How can a binder grip a surface that mixes flexible, positively charged arginines with greasy side chains and the exposed backbone of a strand? That was the problem posed by this site on a DUF4286 family protein from Actinomycetes. The binder was a nanobody, with three binding loops (CDR1 to CDR3) on a framework.

Target sequence: MNTAARWLLVVDVTVEESVEDDWNRWYDEVHLPEIAGCPGFVSGERYVSAAGGGRRYLSLYEIDDPAVLDGAEFRRRRGWSRFAPHVQATVRVYGRRAESGTEERAESGAGRAEARS

Starting nanobody: QVQLVESGGGLVQTGDSLRLSCAASGRTEDIDMMGWFRQAPGKERELVAAIRLEDGRTYYADFAKGRFTISRDNAKNMLYLRMSSLKPEDTAVYYCAAILFVLFDYEIKMKIYWGQGTQVTVSS

Structure prediction before any mutation:
Amino acid sequence: MNTAARWLLVVDVTVEESVEDDWNRWYDEVHLPEIAGCPGFVSGERYVSAAGGGRRYLSLYEIDDPAVLDGAEFRRRRGWSRFAPHVQATVRVYGRRAESGTEERAESGAGRAEARS
Amino acid sequence: QVQLVESGGGLVQTGDSLRLSCAASGRTEDIDMMGWFRQAPGKERELVAAIRLEDGRTYYADFAKGRFTISRDNAKNMLYLRMSSLKPEDTAVYYCAAILFVLFDYEIKMKIYWGQGTQVTVSS
Repeated sequence: MNTAARWLLVVDVTVEESVEDDWNRWYDEVHLPEIAGCPGFVSGERYVSAAGGGRRYLSLYEIDDPAVLDGAEFRRRRGWSRFAPHVQATVRVYGRRAESGTEERAESGAGRAEARS
Repeated sequence: QVQLVESGGGLVQTGDSLRLSCAASGRTEDIDMMGWFRQAPGKERELVAAIRLEDGRTYYADFAKGRFTISRDNAKNMLYLRMSSLKPEDTAVYYCAAILFVLFDYEIKMKIYWGQGTQVTVSS
């Protein structure tokens, strides 16, 4: 995929150790492919923290637009299945912090407070 | 808000069958998935079976496959669990659960609503 996505869906998860192996197997074999295959999803990758015990998992999905989260296919595929009571997650959209700061016109020129003493 | 009320539990003997019922009320149109979980004394709550409301896809724990059947009556907002060939190790409190997802301010949150539970006791 050669097109850089403007948006990320970021999933940050902890899971109870008792189901962790089964949860990872399900996530890798079923959930990740299903979510990444939803309309408007460009890619999906999973990461795990380097820390021992109490590992955190991160899924990063490149998406075309936050509106994909209201799409029927995503709503059908989202969630934690049978693992829901064992999971704590933050699921949030991030916008690319690209050149927005570089577009700052000299708007700050007259508004700079440094000379106000 | 979703309210869940289980019924149908009781004392039965090994080999018996039993049907649990769960009545859902409140804002039930937003429910994504419903399920049955159980908890025996000193053990963690575990999945028994679940059903996805949109397409009826079902999930079963290994111990339930071939013995238990989850079903839903959409018109009545009822969830059922038919349990057959019951064993003493099936003794537990059985809970109905409803899972919803809320998208707000670019964040998705999961909400789980639980019933009070219904006791199932299977004697030898």

All structures and outcomes here are a model's predictions, plausible but untested by experiment. Numbering runs sequentially along each chain rather than following an antibody scheme. Every swap was made in the nanobody, on the running best, which was initially the starting design.

## Trial 1: CDR1 and CDR2

Asp32Tyr + Arg52His + Glu54Asn ranked far worse. Asp32 had only grazed the target, but Arg52 had hydrogen-bonded to the backbone of target Arg75 and Arg76, and Glu54 had formed a salt bridge with Arg76. The variant could not be placed reliably. Shortening Arg52 and neutralizing Glu54 may have loosened that hold, though neither was tested alone.

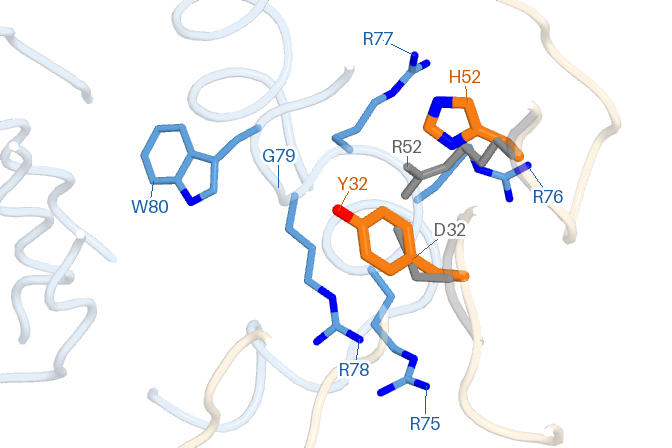
Asp32Tyr + Arg52His laid onto the earlier pose near target Arg75 to Trp80, with old side chains gray, new ones orange and target residues blue. Here and below, any dashes link polar atoms that lie close in one sampled model; the text goes by what most predictions agree on, which may be fewer bonds.

## Trial 2: CDR2 and CDR3

With Glu54Asp + Glu107Met + Met110Ile, predicted affinity decreased sharply. In CDR3, Glu107 had paired with target Arg92, while Met110 had rested on target Trp80 and Ala84. The swaps shortened one acid, removed another and replaced a flexible chain with a branched one. No dependable pose emerged to separate their effects.

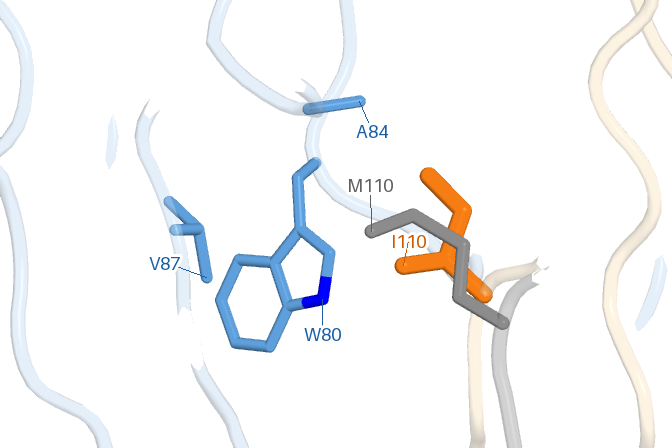
Met110Ile overlaid on the earlier pose, with target Trp80, Ala84 and Val87.

## Trial 3: Positions 107 and 108

Glu107Asp + Ile108Val was predicted to be very harmful. Ile108 had packed against target Leu69, Phe74 and Val91, and hydrogen-bonded backbone to backbone with Val91. Each swap kept the chemistry but removed a carbon, so lost reach was a plausible cause, although the pose was uncertain.

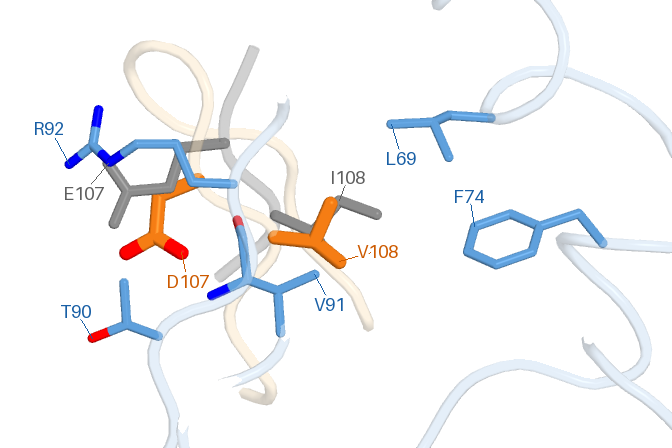
Glu107Asp + Ile108Val overlaid on the earlier pose, near target Leu69, Phe74, Val91 and Arg92.

## Trial 4: Three CDR3 swaps

Leu103Pro + Glu107Asp + Ile108Tyr made the nanobody much less likely to bind, by the model. Leu103 had touched target Leu69. Proline restricts the backbone, aspartate shortens the reach toward target Arg92, and tyrosine needs more room than isoleucine. Any could have explained the lack of a convincing pose.

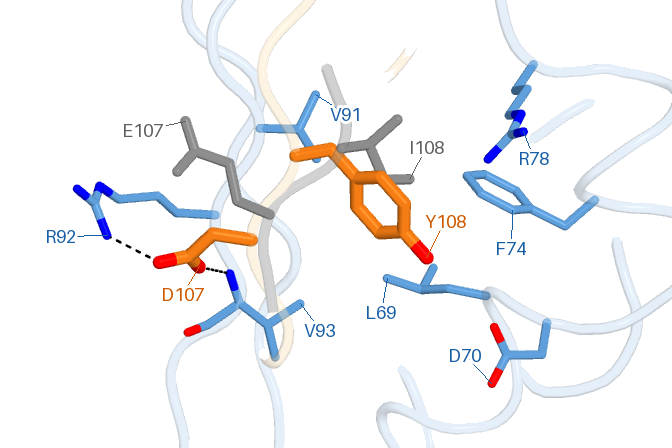
Glu107Asp + Ile108Tyr near target Leu69, Phe74, Val91 and Arg92.

## Trial 5: Positions 57 and 112

Arg57Trp + Ile112Leu ranked far below the running best. Arg57, in CDR2, had sat near the like charge of target Arg77, and Ile112, in CDR3, had packed on target Ala84. Any relief of repulsion was apparently outweighed by the new ring or the altered branching, but the model settled on no clear arrangement.

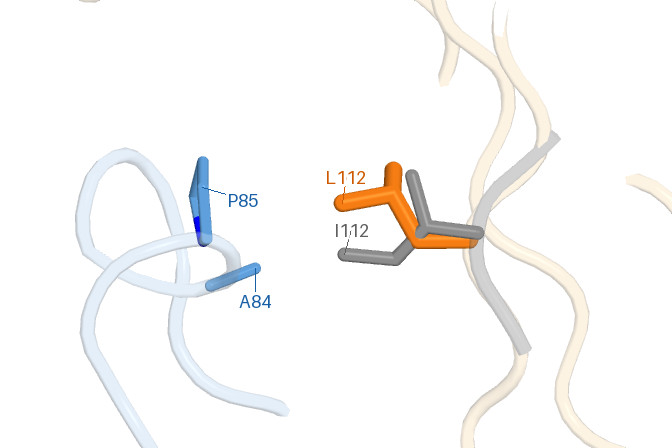
Ile112Leu overlaid on the earlier pose, beside target Ala84 and Pro85.

## Trial 6: Charged replacements

Predicted affinity decreased with Arg52Lys + Arg57Lys + Ile112Glu. Lys52 bonded to the backbone of target Arg75 and Arg78, Lys57 made no lasting contact, and Glu112 merely brushed target Ala84. The pose shifted: the nanobody's Glu54 switched its salt bridge from target Arg76 to Arg75, and its Leu103 left target Leu69. Lost hydrophobic packing may have contributed.

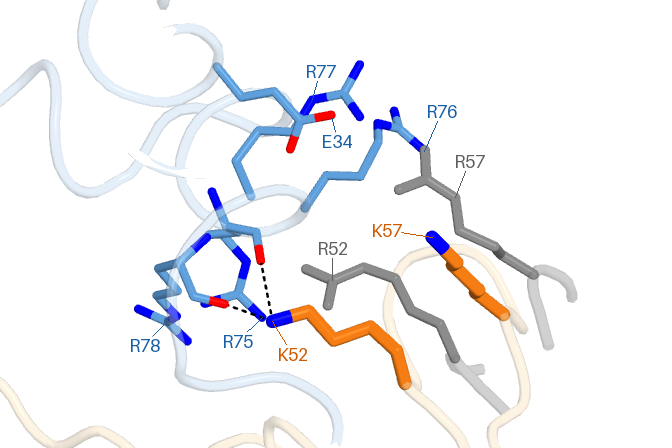
Arg52Lys + Arg57Lys near target Arg75 to Arg78.

## Trial 7: Positions 52, 101 and 107

The model judged Arg52Lys + Phe101Ser + Glu107Ala very harmful. Phe101, in CDR3, had lain against target Arg78 and Gly79. Removing both its ring and the acid facing target Arg92 probably stripped away useful contacts, though no trustworthy pose showed which mattered.

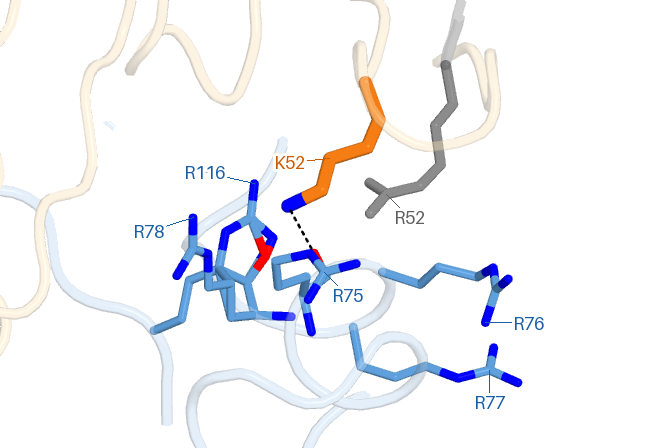
Arg52Lys near target Arg75 to Arg78.

## Trial 8: Asparagine at 106

Tyr106Asn ranked far worse. This CDR3 tyrosine had packed on target Pro66 and Val93 while bonding backbone to backbone with Val93. Asparagine could in principle keep that bond, so the loss of a credible pose suggested that side-chain packing mattered too.

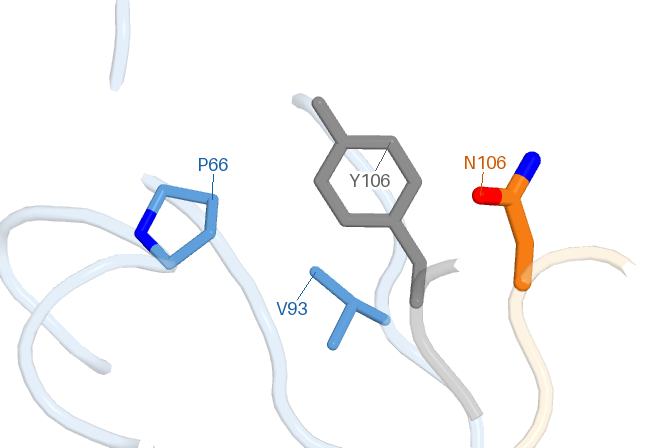
Tyr106Asn beside target Pro66 and Val93.

## Trial 9: Leucine at 108

Ile108Leu was predicted to be harmless, ranking about level. Leucine gave up target Leu69 but kept the packing on Phe74 and Val91 and the backbone bond. An aliphatic chain of equal size seemed sufficient. The starting design remained the running best.

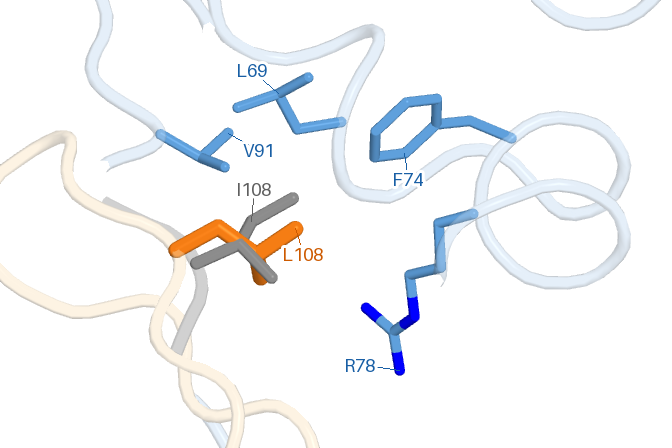
Ile108Leu among target Leu69, Phe74, Arg78 and Val91.

## Trial 10: Positions 52, 106 and 108

Arg52Tyr + Tyr106Arg + Ile108Leu ranked better and became the running best. Tyr52 surrendered arginine's backbone bonds and only skimmed target Ser81, so those bonds were evidently dispensable here. Arg106 kept the packing and backbone bond with target Val93 and exchanged Pro66 for Trp7, whose aromatic face can suit arginine's flat, charged tip. Leu108 behaved as before. Since it had been neutral alone, the gain probably involved the other swaps.

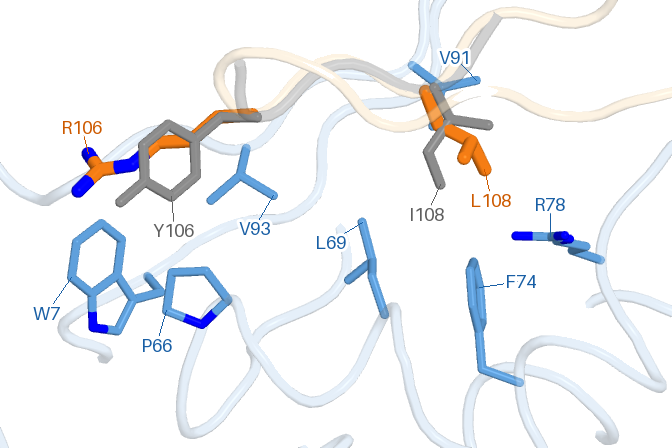
Tyr106Arg + Ile108Leu with target Trp7, Phe74, Val91 and Val93.

## Trial 11: Tryptophan at 110

Met110Trp caused a large decrease in predicted affinity. Methionine had fitted against target Trp80 and Ala84. The model found no reliable placement for the variant, perhaps because a rigid double ring could not follow the same contour.

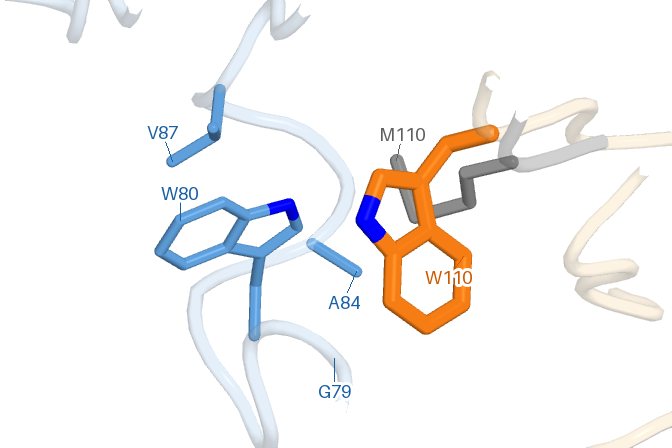
Met110Trp near target Gly79, Trp80, Ala84 and Val87.

## Trial 12: Glycine at 106

By the model, Arg106Gly left the nanobody far less likely to bind. The pose became uncertain once the side chain covering target Trp7 and Val93 was gone. As with asparagine, too little packing was a likely cause, perhaps compounded by glycine's flexibility.

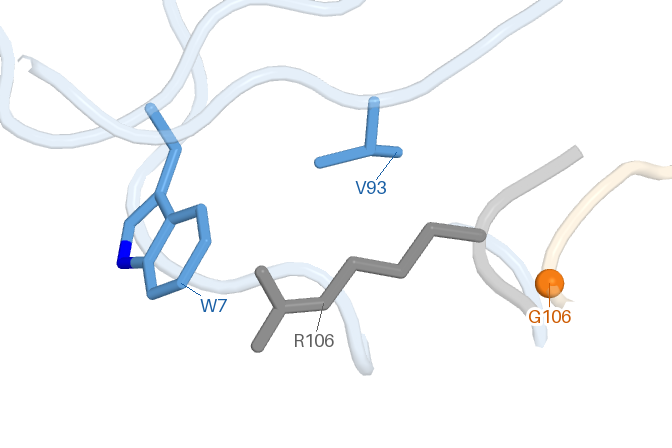
Arg106Gly overlaid on the earlier pose, with target Trp7 and Val93.

## Trial 13: Phenylalanine at 108

Leu108Phe was predicted to be strongly harmful. Leucine had nestled against target Phe74 and Val91, whereas the aromatic variant had no well-defined pose. Hydrophobicity alone seemed insufficient, and the ring may have been too bulky.

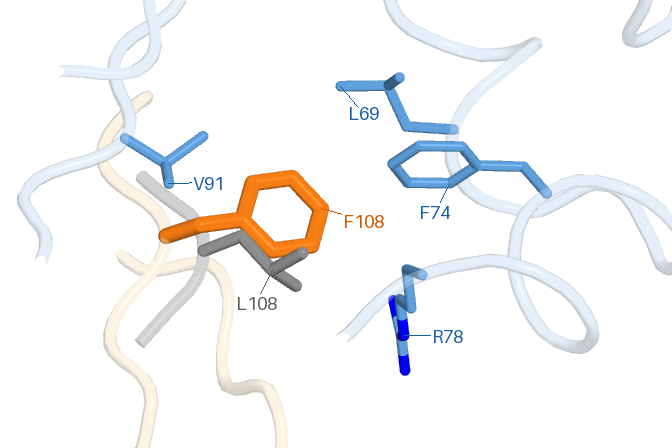
Leu108Phe among target Leu69, Phe74, Arg78 and Val91.

## Trial 14: Positions 101 and 106

Phe101Asn + Arg106Ser ranked much worse. Asn101 still touched target Arg78 and gained a backbone hydrogen bond to it, but lost Gly79. Ser106 retained the backbone bond with target Val93 without packing on Val93 or Trp7. Hydrogen bonds apparently could not make up for the lost surface.

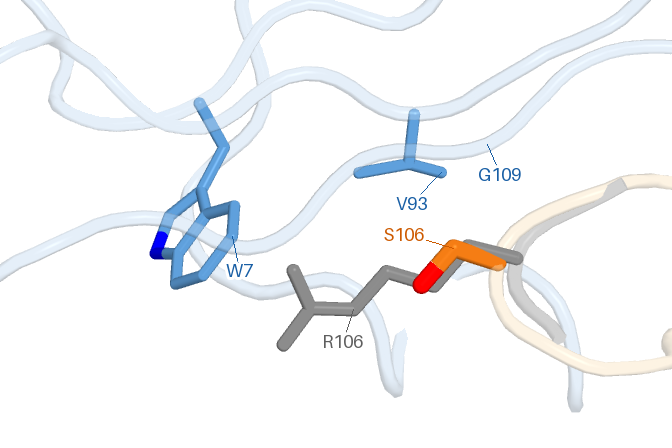
Arg106Ser near target Trp7 and Val93.

## Trial 15: Isoleucine at 54

Glu54Ile increased predicted affinity and was carried forward. In the running best, Glu54 had packed on target Arg76 without its original salt bridge. Isoleucine kept that packing, plausibly suiting the arginine's hydrocarbon stem better than an unpaired acid did.

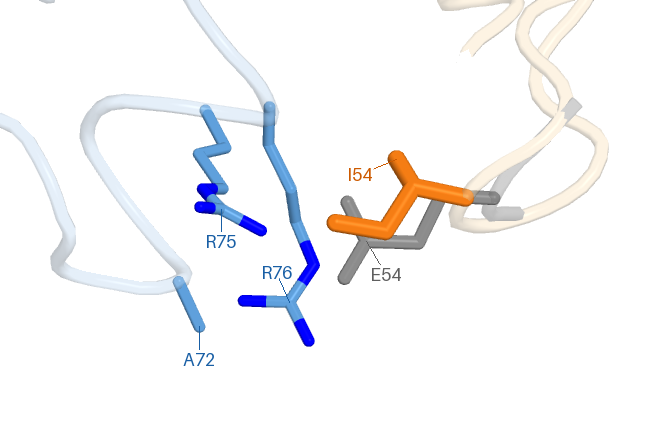
Glu54Ile beside target Ala72, Arg75 and Arg76.

## Trial 16: Valine at 112

Ile112Val ranked far worse. Isoleucine had reached target Ala84, while valine, one carbon shorter, held no consistent contact. That small patch of packing appeared to matter greatly.

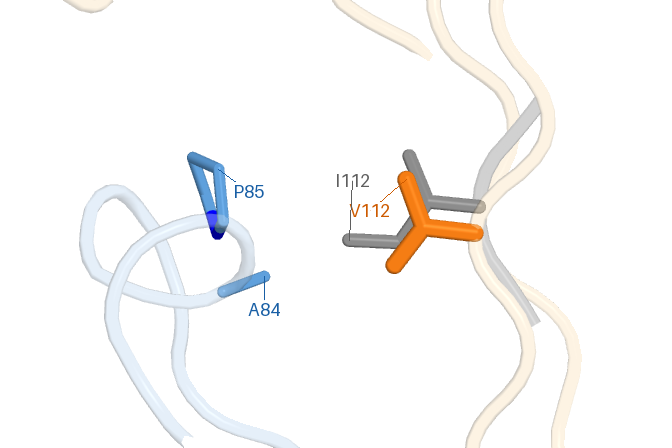
Ile112Val beside target Ala84 and Pro85.

## Trial 17: Positions 52 and 101

Tyr52Gln + Phe101Tyr was predicted to be helpful and became the running best. Gln52 made no persistent contact. Tyr101 kept the packing on target Arg78 and Gly79, extended it to Trp80 and hydrogen-bonded to Trp80's backbone. The nanobody's Ile99, Arg106 and Leu108 gained contact with target Ala84, Pro66 and Arg78 respectively, while its Asp55 and Arg57 let go of target Arg76. The added hydroxyl offered a reasonable explanation, but was never tested alone.

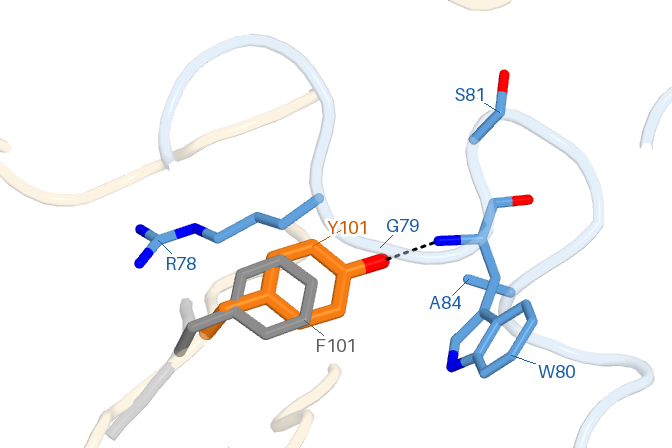
Phe101Tyr with target Arg78, Gly79, Trp80, Ser81 and Ala84.

## What the target wants

The best design carried Arg52Gln + Glu54Ile + Phe101Tyr + Tyr106Arg + Ile108Leu. It ranked far better than the start, with a confidently predicted interface.

Final nanobody: QVQLVESGGGLVQTGDSLRLSCAASGRTEDIDMMGWFRQAPGKERELVAAIQLIDGRTYYADFAKGRFTISRDNAKNMLYLRMSSLKPEDTAVYYCAAILYVLFDRELKMKIYWGQGTQVTVSS

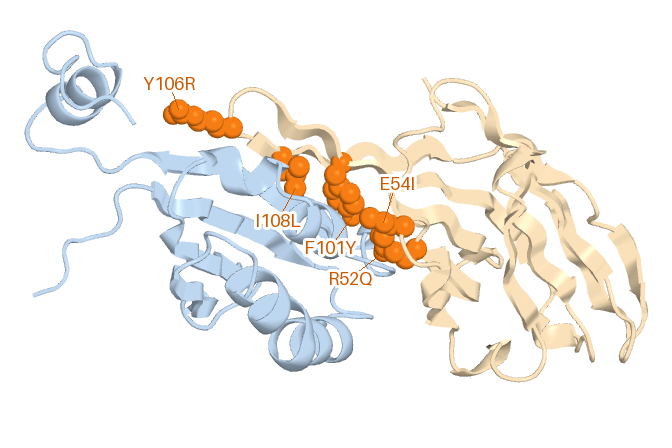
The final complex, with the target pale blue, the nanobody pale orange and side chains differing from the start as orange spheres.

The predictions favored an interface carried mainly by CDR3. Its backbone paired with target Val91 and Val93, supported by a large side chain at 106 (arginine or tyrosine) and leucine or isoleucine at 108. They also favored an aromatic ring at 101 against target Arg78 to Trp80, methionine at 110 against target Trp80 and Ala84, and isoleucine at 112 against target Ala84 and Pro85. Glu107 facing target Arg92 seemed worth keeping, though it was only ever changed alongside other residues.

In CDR2, the model preferred hydrophobic packing from position 54 on target Arg76 and needed no steady contact from 52. Framework Phe37, Leu47 and Trp114 touched target Pro85 or Arg82 but went untested. The predictions argued against small residues at 106, bulky rings at 108 or 110, shortening 112, and trading CDR3 packing for small polar groups.